# Editing a minibinder against ribosomal protein uS17

A methionine reaches out from a beta strand of the target, with an arginine as its next-door neighbour. The target is bacterial uS17, a protein of the small ribosomal subunit, and the binder is a helical miniprotein of 90 residues. All structures and binding effects described here come from computation, and none from measurement.

Target sequence: MAETIESSERANRKTREGTVVSNKMDKTAVVAVIERVRHPKYAKFVMRTKKLYAHDETNDVNIGDKVRVMETRPLSKNKRWRVVEVLERAK

Starting binder: PESEEEYRDRVEEFTALMRFLLIKVLKGQLSVGDFVFNMREQAEEYNLMMRNVIRIVRRLMRELEKEYPSKGRTFRELREALREVRREAQ

Predicted structure:
């Protein structure tokens, strides 16, 4: 019973797909994604750009690459994602 | 003071972000209104003058029109929105 719950939790880590907008930091890619957020002043939703800081162990992503990132435990204050797949290379 | 290389890096990052957003618009995943909202917010974050932002976006639109030739109406809507943004910036 507890084994099933633990396995399900690991399998349910969030993934996001987005585009690399910076790779200037060592082993860190800045990935742009879109999220639906509640407007702080009005009772409306807007689509807003969010930047995710993802670990890239190989330093192999380039600006413009479409990548998949997966949620991980926080590696630093703002870095809680890692690059798991390059979906499309920029050319 | 910022070097030419640092400025180029900021512009490169901003350009990649605008391409990402424009593709979302072309795929129907982001409205033109939401694109403009994000363009303005990111222009401020990247400390770029709106005149330069519009020039970058127009260049990207020309490039993307080759990949999305059937989206003429969407490009016309984007162009009109950019003209309005430019008028408001003057």
């Amino acid at each position: 019973m507890a084994e099933t719950i633990e396995s399900s939790e690991r399998a349910n880590r969030k993934t996001r797909e987005g585009t690399v907008v910076s790779n200037k930091m060592d082993k860190t890619a800045v990935v742009a994604v879109i999220e639906r957020v509640r407007h702080p002043k009005y009772a409306k939703f807007v689509m807003r750009t969010k930047k995710l800081y993802a670990h890239d162990e190989t330093n192999d992503v380039n600006i413009g690459d479409k990548v998949r990132v997966m949620e991980t435990r926080p590696l630093s204050k703002n870095k809680r994602w890692r690059v798991v797949e390059v979906l499309e290379r920029a050319k | 003071p910022e070097s030419e290389e640092e400025y180029r890096d900021r512009v490169e990052e901003f350009t990649a972000l605008m391409r990402f957003l424009l593709i979302k618009v072309l795929k129907g995943q982001l409205s033109v209104g939401d694109f403009v909202f994000n363009m303005r917010e990111q222009a401020e974050e990247y400390n770029l003058m709106m005149r330069n932002v519009i020039r970058i976006v127009r260049r990207l639109m020309r490039e993307l029109e080759k990949e999305y030739p059937s989206k003429g109406r969407t490009f016309r809507e984007l162009r009109e929105a950019l003209r309005e943004v430019r008028r408001e910036a003057q």

That methionine is the target's M47, and the site around it consists mostly of strands. The binder's first helix lies across target V21, A32 and I34, while its second helix meets the stretch from M47 to K51. Each variant makes one edit to the current lead, the best design so far, and is compared with it. The starting binder is the first lead.

## F20M

Which better describes the F20M variant: a stronger binder than the current lead, or a weaker one?

Prediction: A stronger binder. In the first helix, the binder's F20 rests against target T19, A32, V33 and I34, whereas methionine keeps to T19 and A32. The smaller footprint does not itself explain the gain, but a flexible chain may fit this strand surface more comfortably than a rigid ring. F20M is carried forward.

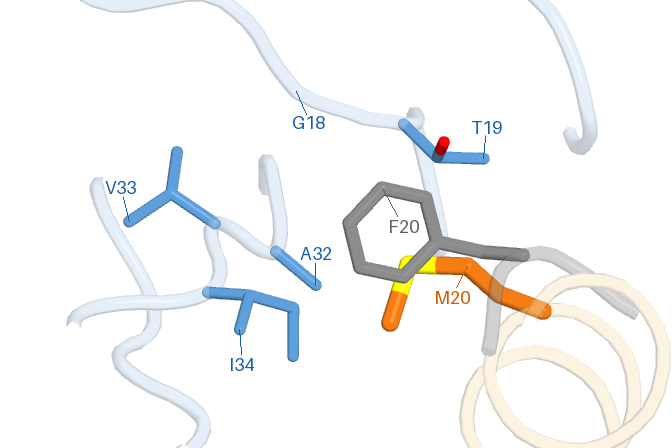
The F20M edit beside target T19, A32, V33 and I34, with the old side chain in gray, the new one in orange and target residues in blue. Each close-up shows one of several predicted models, with close polar atoms joined by dashes; the discussion ignores those that don't recur across predictions.

## L30A

Does L30A do anything to binding at all?

Prediction: Yes, it weakens it greatly. The binder's L30 sits in the loop between the first two helices and leans on target M47. Alanine hardly reaches that methionine, and a new contact between binder M20 and target I34 does not make up the loss. Covering M47 with a sizeable nonpolar side chain appears to matter a great deal, and L30 stays.

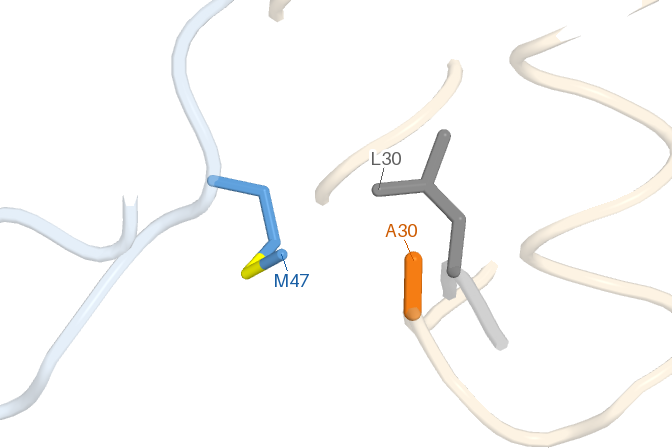
The binder's L30A edit next to target M47.

## K24H

Is it correct to say that the K24H variant outperforms the current lead in binding the target?

Prediction: Correct; it outperforms the lead. Lysine and histidine at this first-helix position both touch target I34. With the edit, binder M20 also reaches I34, while binder L17 loses touch with target T49. A compact, mostly uncharged ring may be a better neighbour for isoleucine than a charged lysine, especially on a target rich in positive charge. K24H joins the lead.

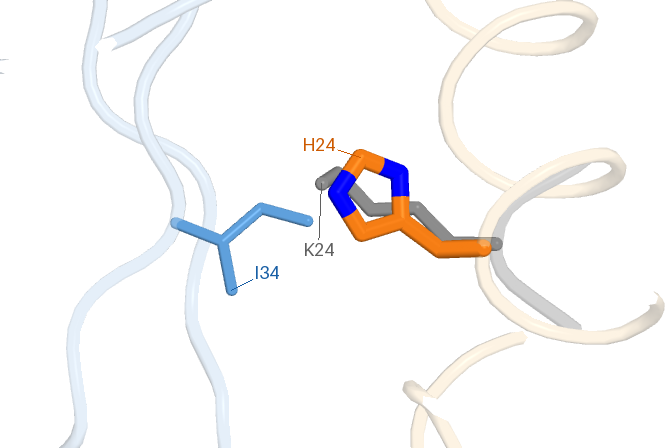
The binder's K24H edit next to target I34.

## E12D

Is the E12D variant a stronger binder than the current lead, or a weaker one?

Prediction: Neither; it binds equivalently. The binder's E12, in the first helix, forms a salt bridge with K24 in a loop of the target. Aspartate is one carbon shorter and only grazes that lysine. The bridge therefore seems to contribute little, as is common for ion pairs exposed to water. The lead keeps E12.

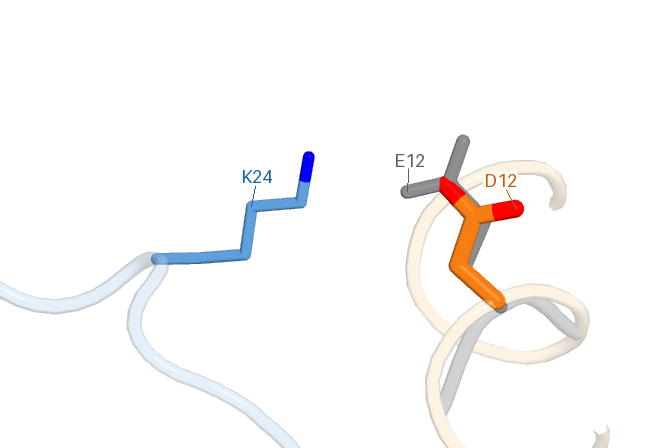
The binder's E12D edit next to target K24.

## A16M

Does A16M have any effect on binding?

Prediction: Yes, it weakens it. The binder's A16 faces target V21 from the first helix. Methionine keeps that contact and extends to target I63 and G64, so the design touches more of the target yet fares worse. One possible reason is that a small side chain lets the helix settle close to V21, while a long one crowds it. A16 stays.

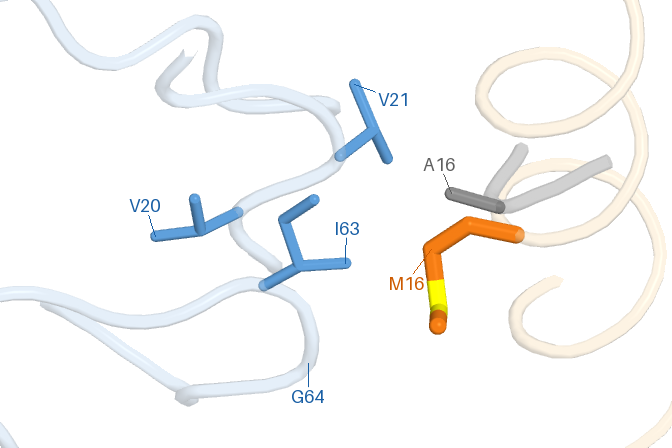
The binder's A16M edit among target V20, V21, I63 and G64.

## H24W

Is it correct to say that the H24W variant outperforms the current lead?

Prediction: Incorrect; it underperforms. Tryptophan lies against target I34 just as histidine does, and binder L17 regains its contact with target T49. These contacts offer no clear cause for the decline. Taken with the lysine result, it suggests that the position suits a modest ring better than a long charged chain or a bulky double ring. H24 stays.

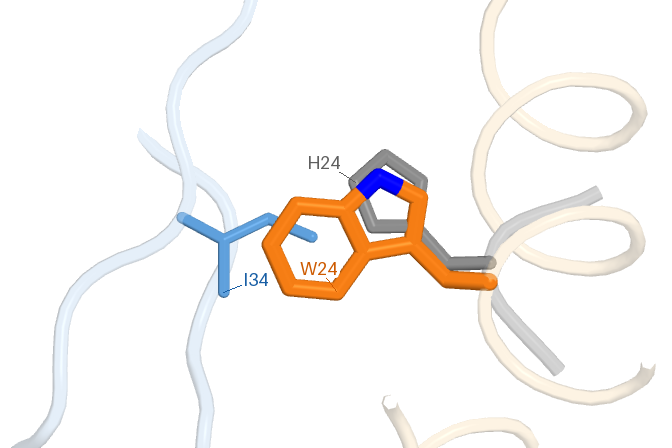
The binder's H24W edit next to target I34.

## E41D

Which better describes the E41D variant: stronger than the current lead, or weaker?

Prediction: Neither; it binds about as well. In the second helix, the binder's E41 lies along target R48 and forms a salt bridge with it. Aspartate gives up the side-by-side packing but keeps the bridge, which suggests that the charge pairing counts for more than the length of the chain. The lead keeps E41.

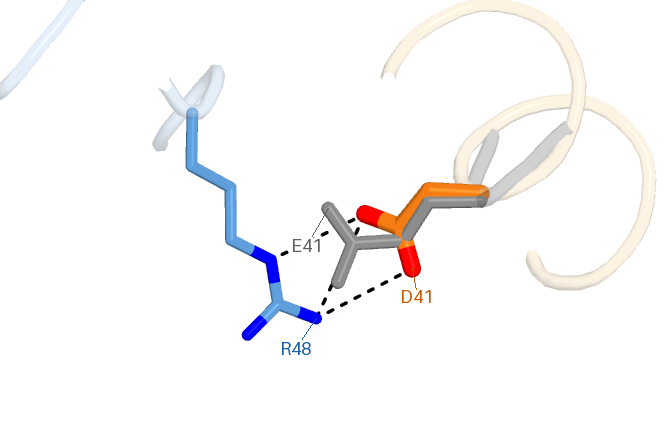
The binder's E41D edit next to target R48.

## L21R

Does L21R change binding at all?

Prediction: Yes, it weakens it greatly. The binder's L21, in the first helix, makes a nonpolar contact with target I34. The arginine variant cannot be placed on the target with any confidence, so its contacts are unknown. A large, charged side chain is plausibly a poor match for this hydrophobic spot, but that rests on general chemistry alone. L21 stays.

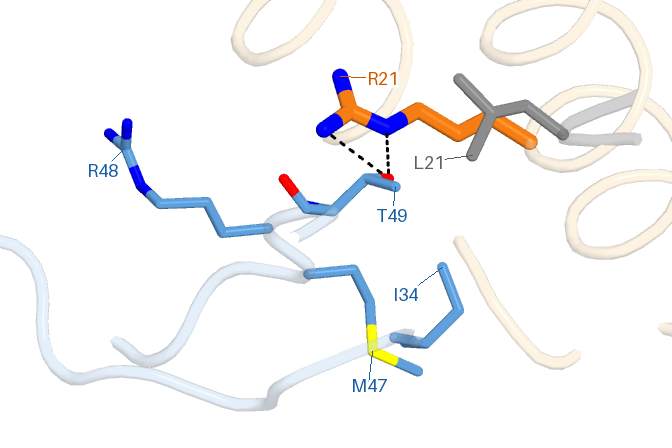
The binder's L21R edit with target I34, M47, R48 and T49.

## E13D

Is it correct to say that the E13D variant binds the target better than the current lead does?

Prediction: Incorrect; it binds less well. From the first helix, the binder's E13 lies across target V21 and S22 and forms a salt bridge with target K51. Aspartate loses all of these and pairs with target K24 instead. New contacts from binder D34 to target V46 and from binder N38 to target R48 do not compensate. Glutamate's extra reach seems to matter, and E13 stays.

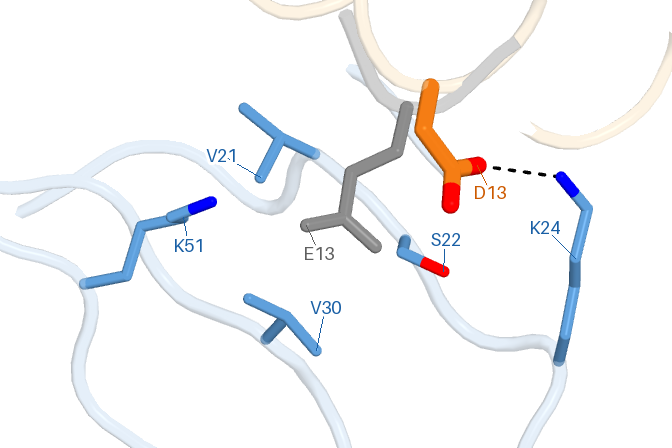
The binder's E13D edit with target V21, S22, K24 and K51.

## E41Q

Is the E41Q variant the stronger binder or the weaker one, set against the current lead?

Prediction: The weaker one. Glutamine is about the size of glutamate but has no charge. It loses the salt bridge with target R48 and makes only glancing contact there. Since the shorter aspartate is tolerated and the neutral amide is not, negative charge looks like the useful feature at binder position 41. E41 stays.

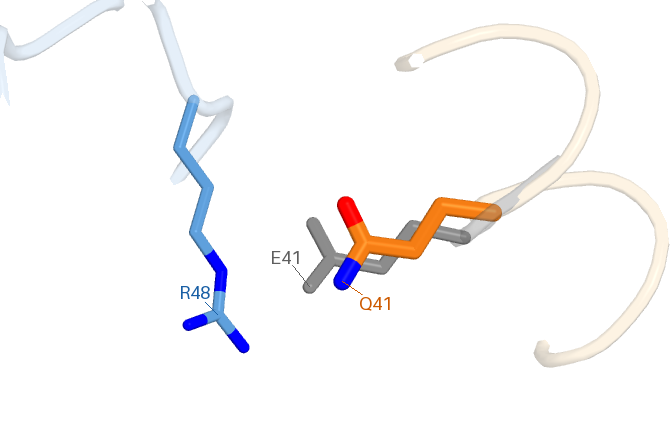
The binder's E41Q edit next to target R48.

## L17I

Does L17I do anything to binding?

Prediction: Yes, it strengthens it. Leucine and isoleucine at this first-helix position both rest against target V21, so the contacts do not account for the improvement. Isoleucine branches closer to the backbone, and that shape may sit better against the strand. L17I is carried forward, making the current lead F20M+K24H+L17I.

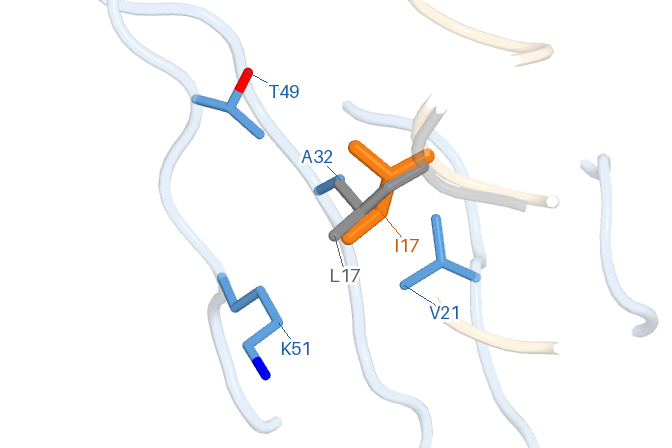
The binder's L17I edit among target V21, A32, T49 and K51.

## L21R with I17 in place

Is it correct to say that L21R, made on this new lead, outperforms it?

Prediction: Incorrect; it underperforms by a wide margin. Here the arginine keeps leucine's contact with target I34 and adds hydrogen bonds to target T49 and the backbone of M47. Binder E12 also picks up target I63. However, binder N38 loses its hydrogen bonds to T49, and binder D34 comes away from M47. The arginine appears to intrude where the second helix grips the strand, which could also explain its earlier result. L21 stays.

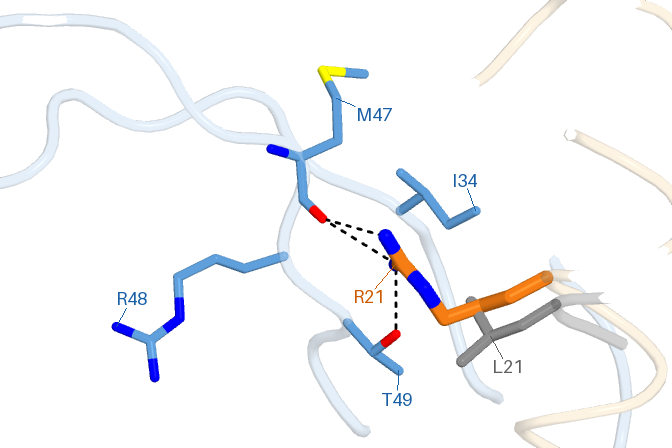
The binder's L21R edit with target I34, M47, R48 and T49.

## E13N

Which better describes the E13N variant: a stronger binder than the current lead, or a weaker one?

Prediction: A much weaker one. Asparagine still touches target V21 and S22 but cannot form the salt bridge with target K51. Nearby, binder D9 takes over the bridge to target K24 from E12, which now touches target I63. Losing the charge while keeping the packing costs more than the aspartate edit did on the previous lead, so an acid seems important at position 13. E13 stays.

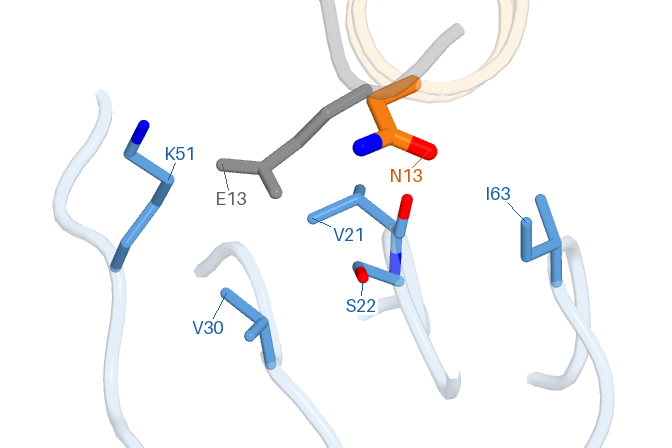
The binder's E13N edit with target V21, S22, K51 and I63.

## I17T

Does I17T make any difference to binding?

Prediction: Not really, it's neutral. Threonine trades isoleucine's contact with target V21 for one with target K51. That lysine gains a hydrogen bond from binder Q42 and loses its salt bridge with binder E13, changes that may offset each other. Threonine also shares isoleucine's branching near the backbone, which leucine lacks, so shape may count for more than hydrophobicity here. The lead keeps I17.

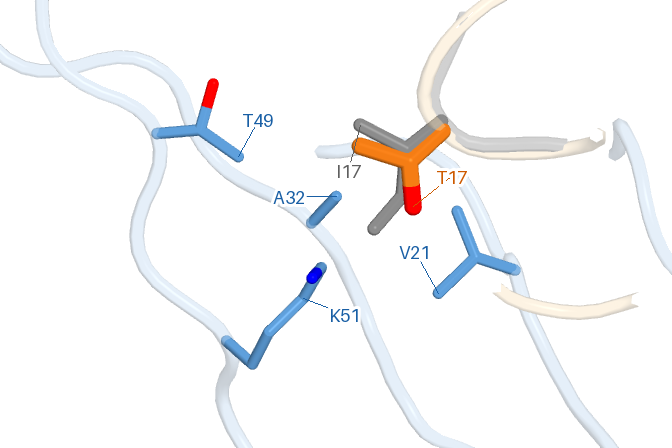
The binder's I17T edit among target V21, A32, T49 and K51.

## E13D with I17 in place

Is it correct to say that E13D, made on the lead carrying I17, outperforms that lead?

Prediction: Incorrect; it falls short. Aspartate again leaves target V21, S22 and K51 and forms a salt bridge with target K24. The same switch in both backgrounds supports the idea that position 13 needs length as well as charge, and that K24 is a poorer partner for it than K51. E13 stays.

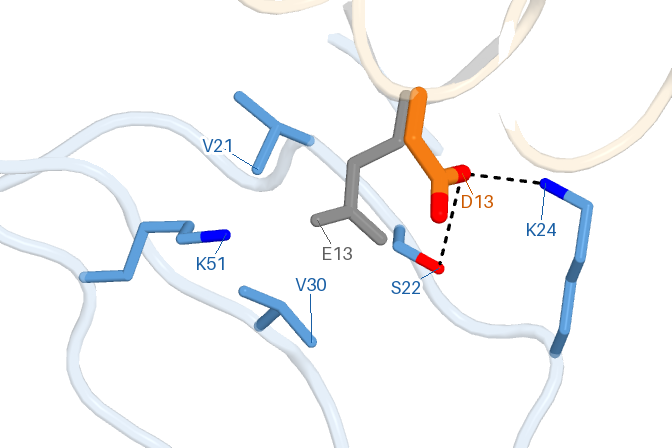
The binder's E13D edit with target V21, S22, K24 and K51.

## N38D

Does the N38D variant bind more strongly than the current lead, or more weakly?

Prediction: Neither; the two are on par. In the second helix, the binder's N38 hydrogen-bonds to the backbone of target M47 and to both the backbone and side chain of T49. Aspartate keeps the T49 bonds, drops the one to M47 and settles against R48 and T49. Binder I17 also touches T49, and binder Q42 bonds to its backbone. The gains seem to balance the loss, and the lead keeps N38.

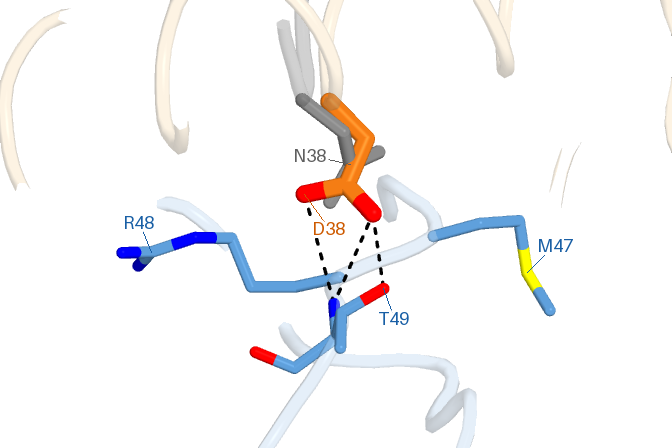
The binder's N38D edit beside target M47, R48 and T49.

## The resulting design

The best design overall is F20M+K24H+L17I. It is predicted to bind far better than the starting binder, and its interface is modelled with confidence.

Final binder: PESEEEYRDRVEEFTAIMRMLLIHVLKGQLSVGDFVFNMREQAEEYNLMMRNVIRIVRRLMRELEKEYPSKGRTFRELREALREVRREAQ

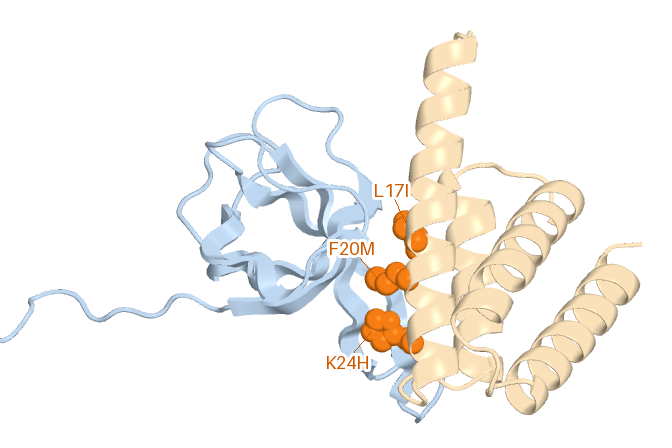
The whole final complex, with the target in pale blue, the binder in pale orange and the side chains that differ from the start as orange spheres.

## What this target wants from a binder

The predictions favor well-fitted nonpolar side chains over the target's strands. Binder L30 covering target M47 stands out, as does L21 against target I34. Around them, the preferred choices are a flexible methionine at binder position 20, a compact histidine at 24, a small alanine at 16, and isoleucine or threonine at 17.

The predictions also favor acids facing target K51 and R48. Binder position 13 does best with glutamate, which reaches K51, while position 41 accepts either acid opposite R48. Asparagine and aspartate serve equally at position 38, both hydrogen-bonding to target T49. The salt bridge from binder E12 to target K24 appears dispensable.

The edits to avoid, by these predictions, are shrinking L30 to alanine, placing arginine at 21, adding bulk at 16 or 24, shortening E13, and removing the charge at 13 or 41. On this surface, fit and charge pairing appear to be better guides than how much of the target a side chain touches.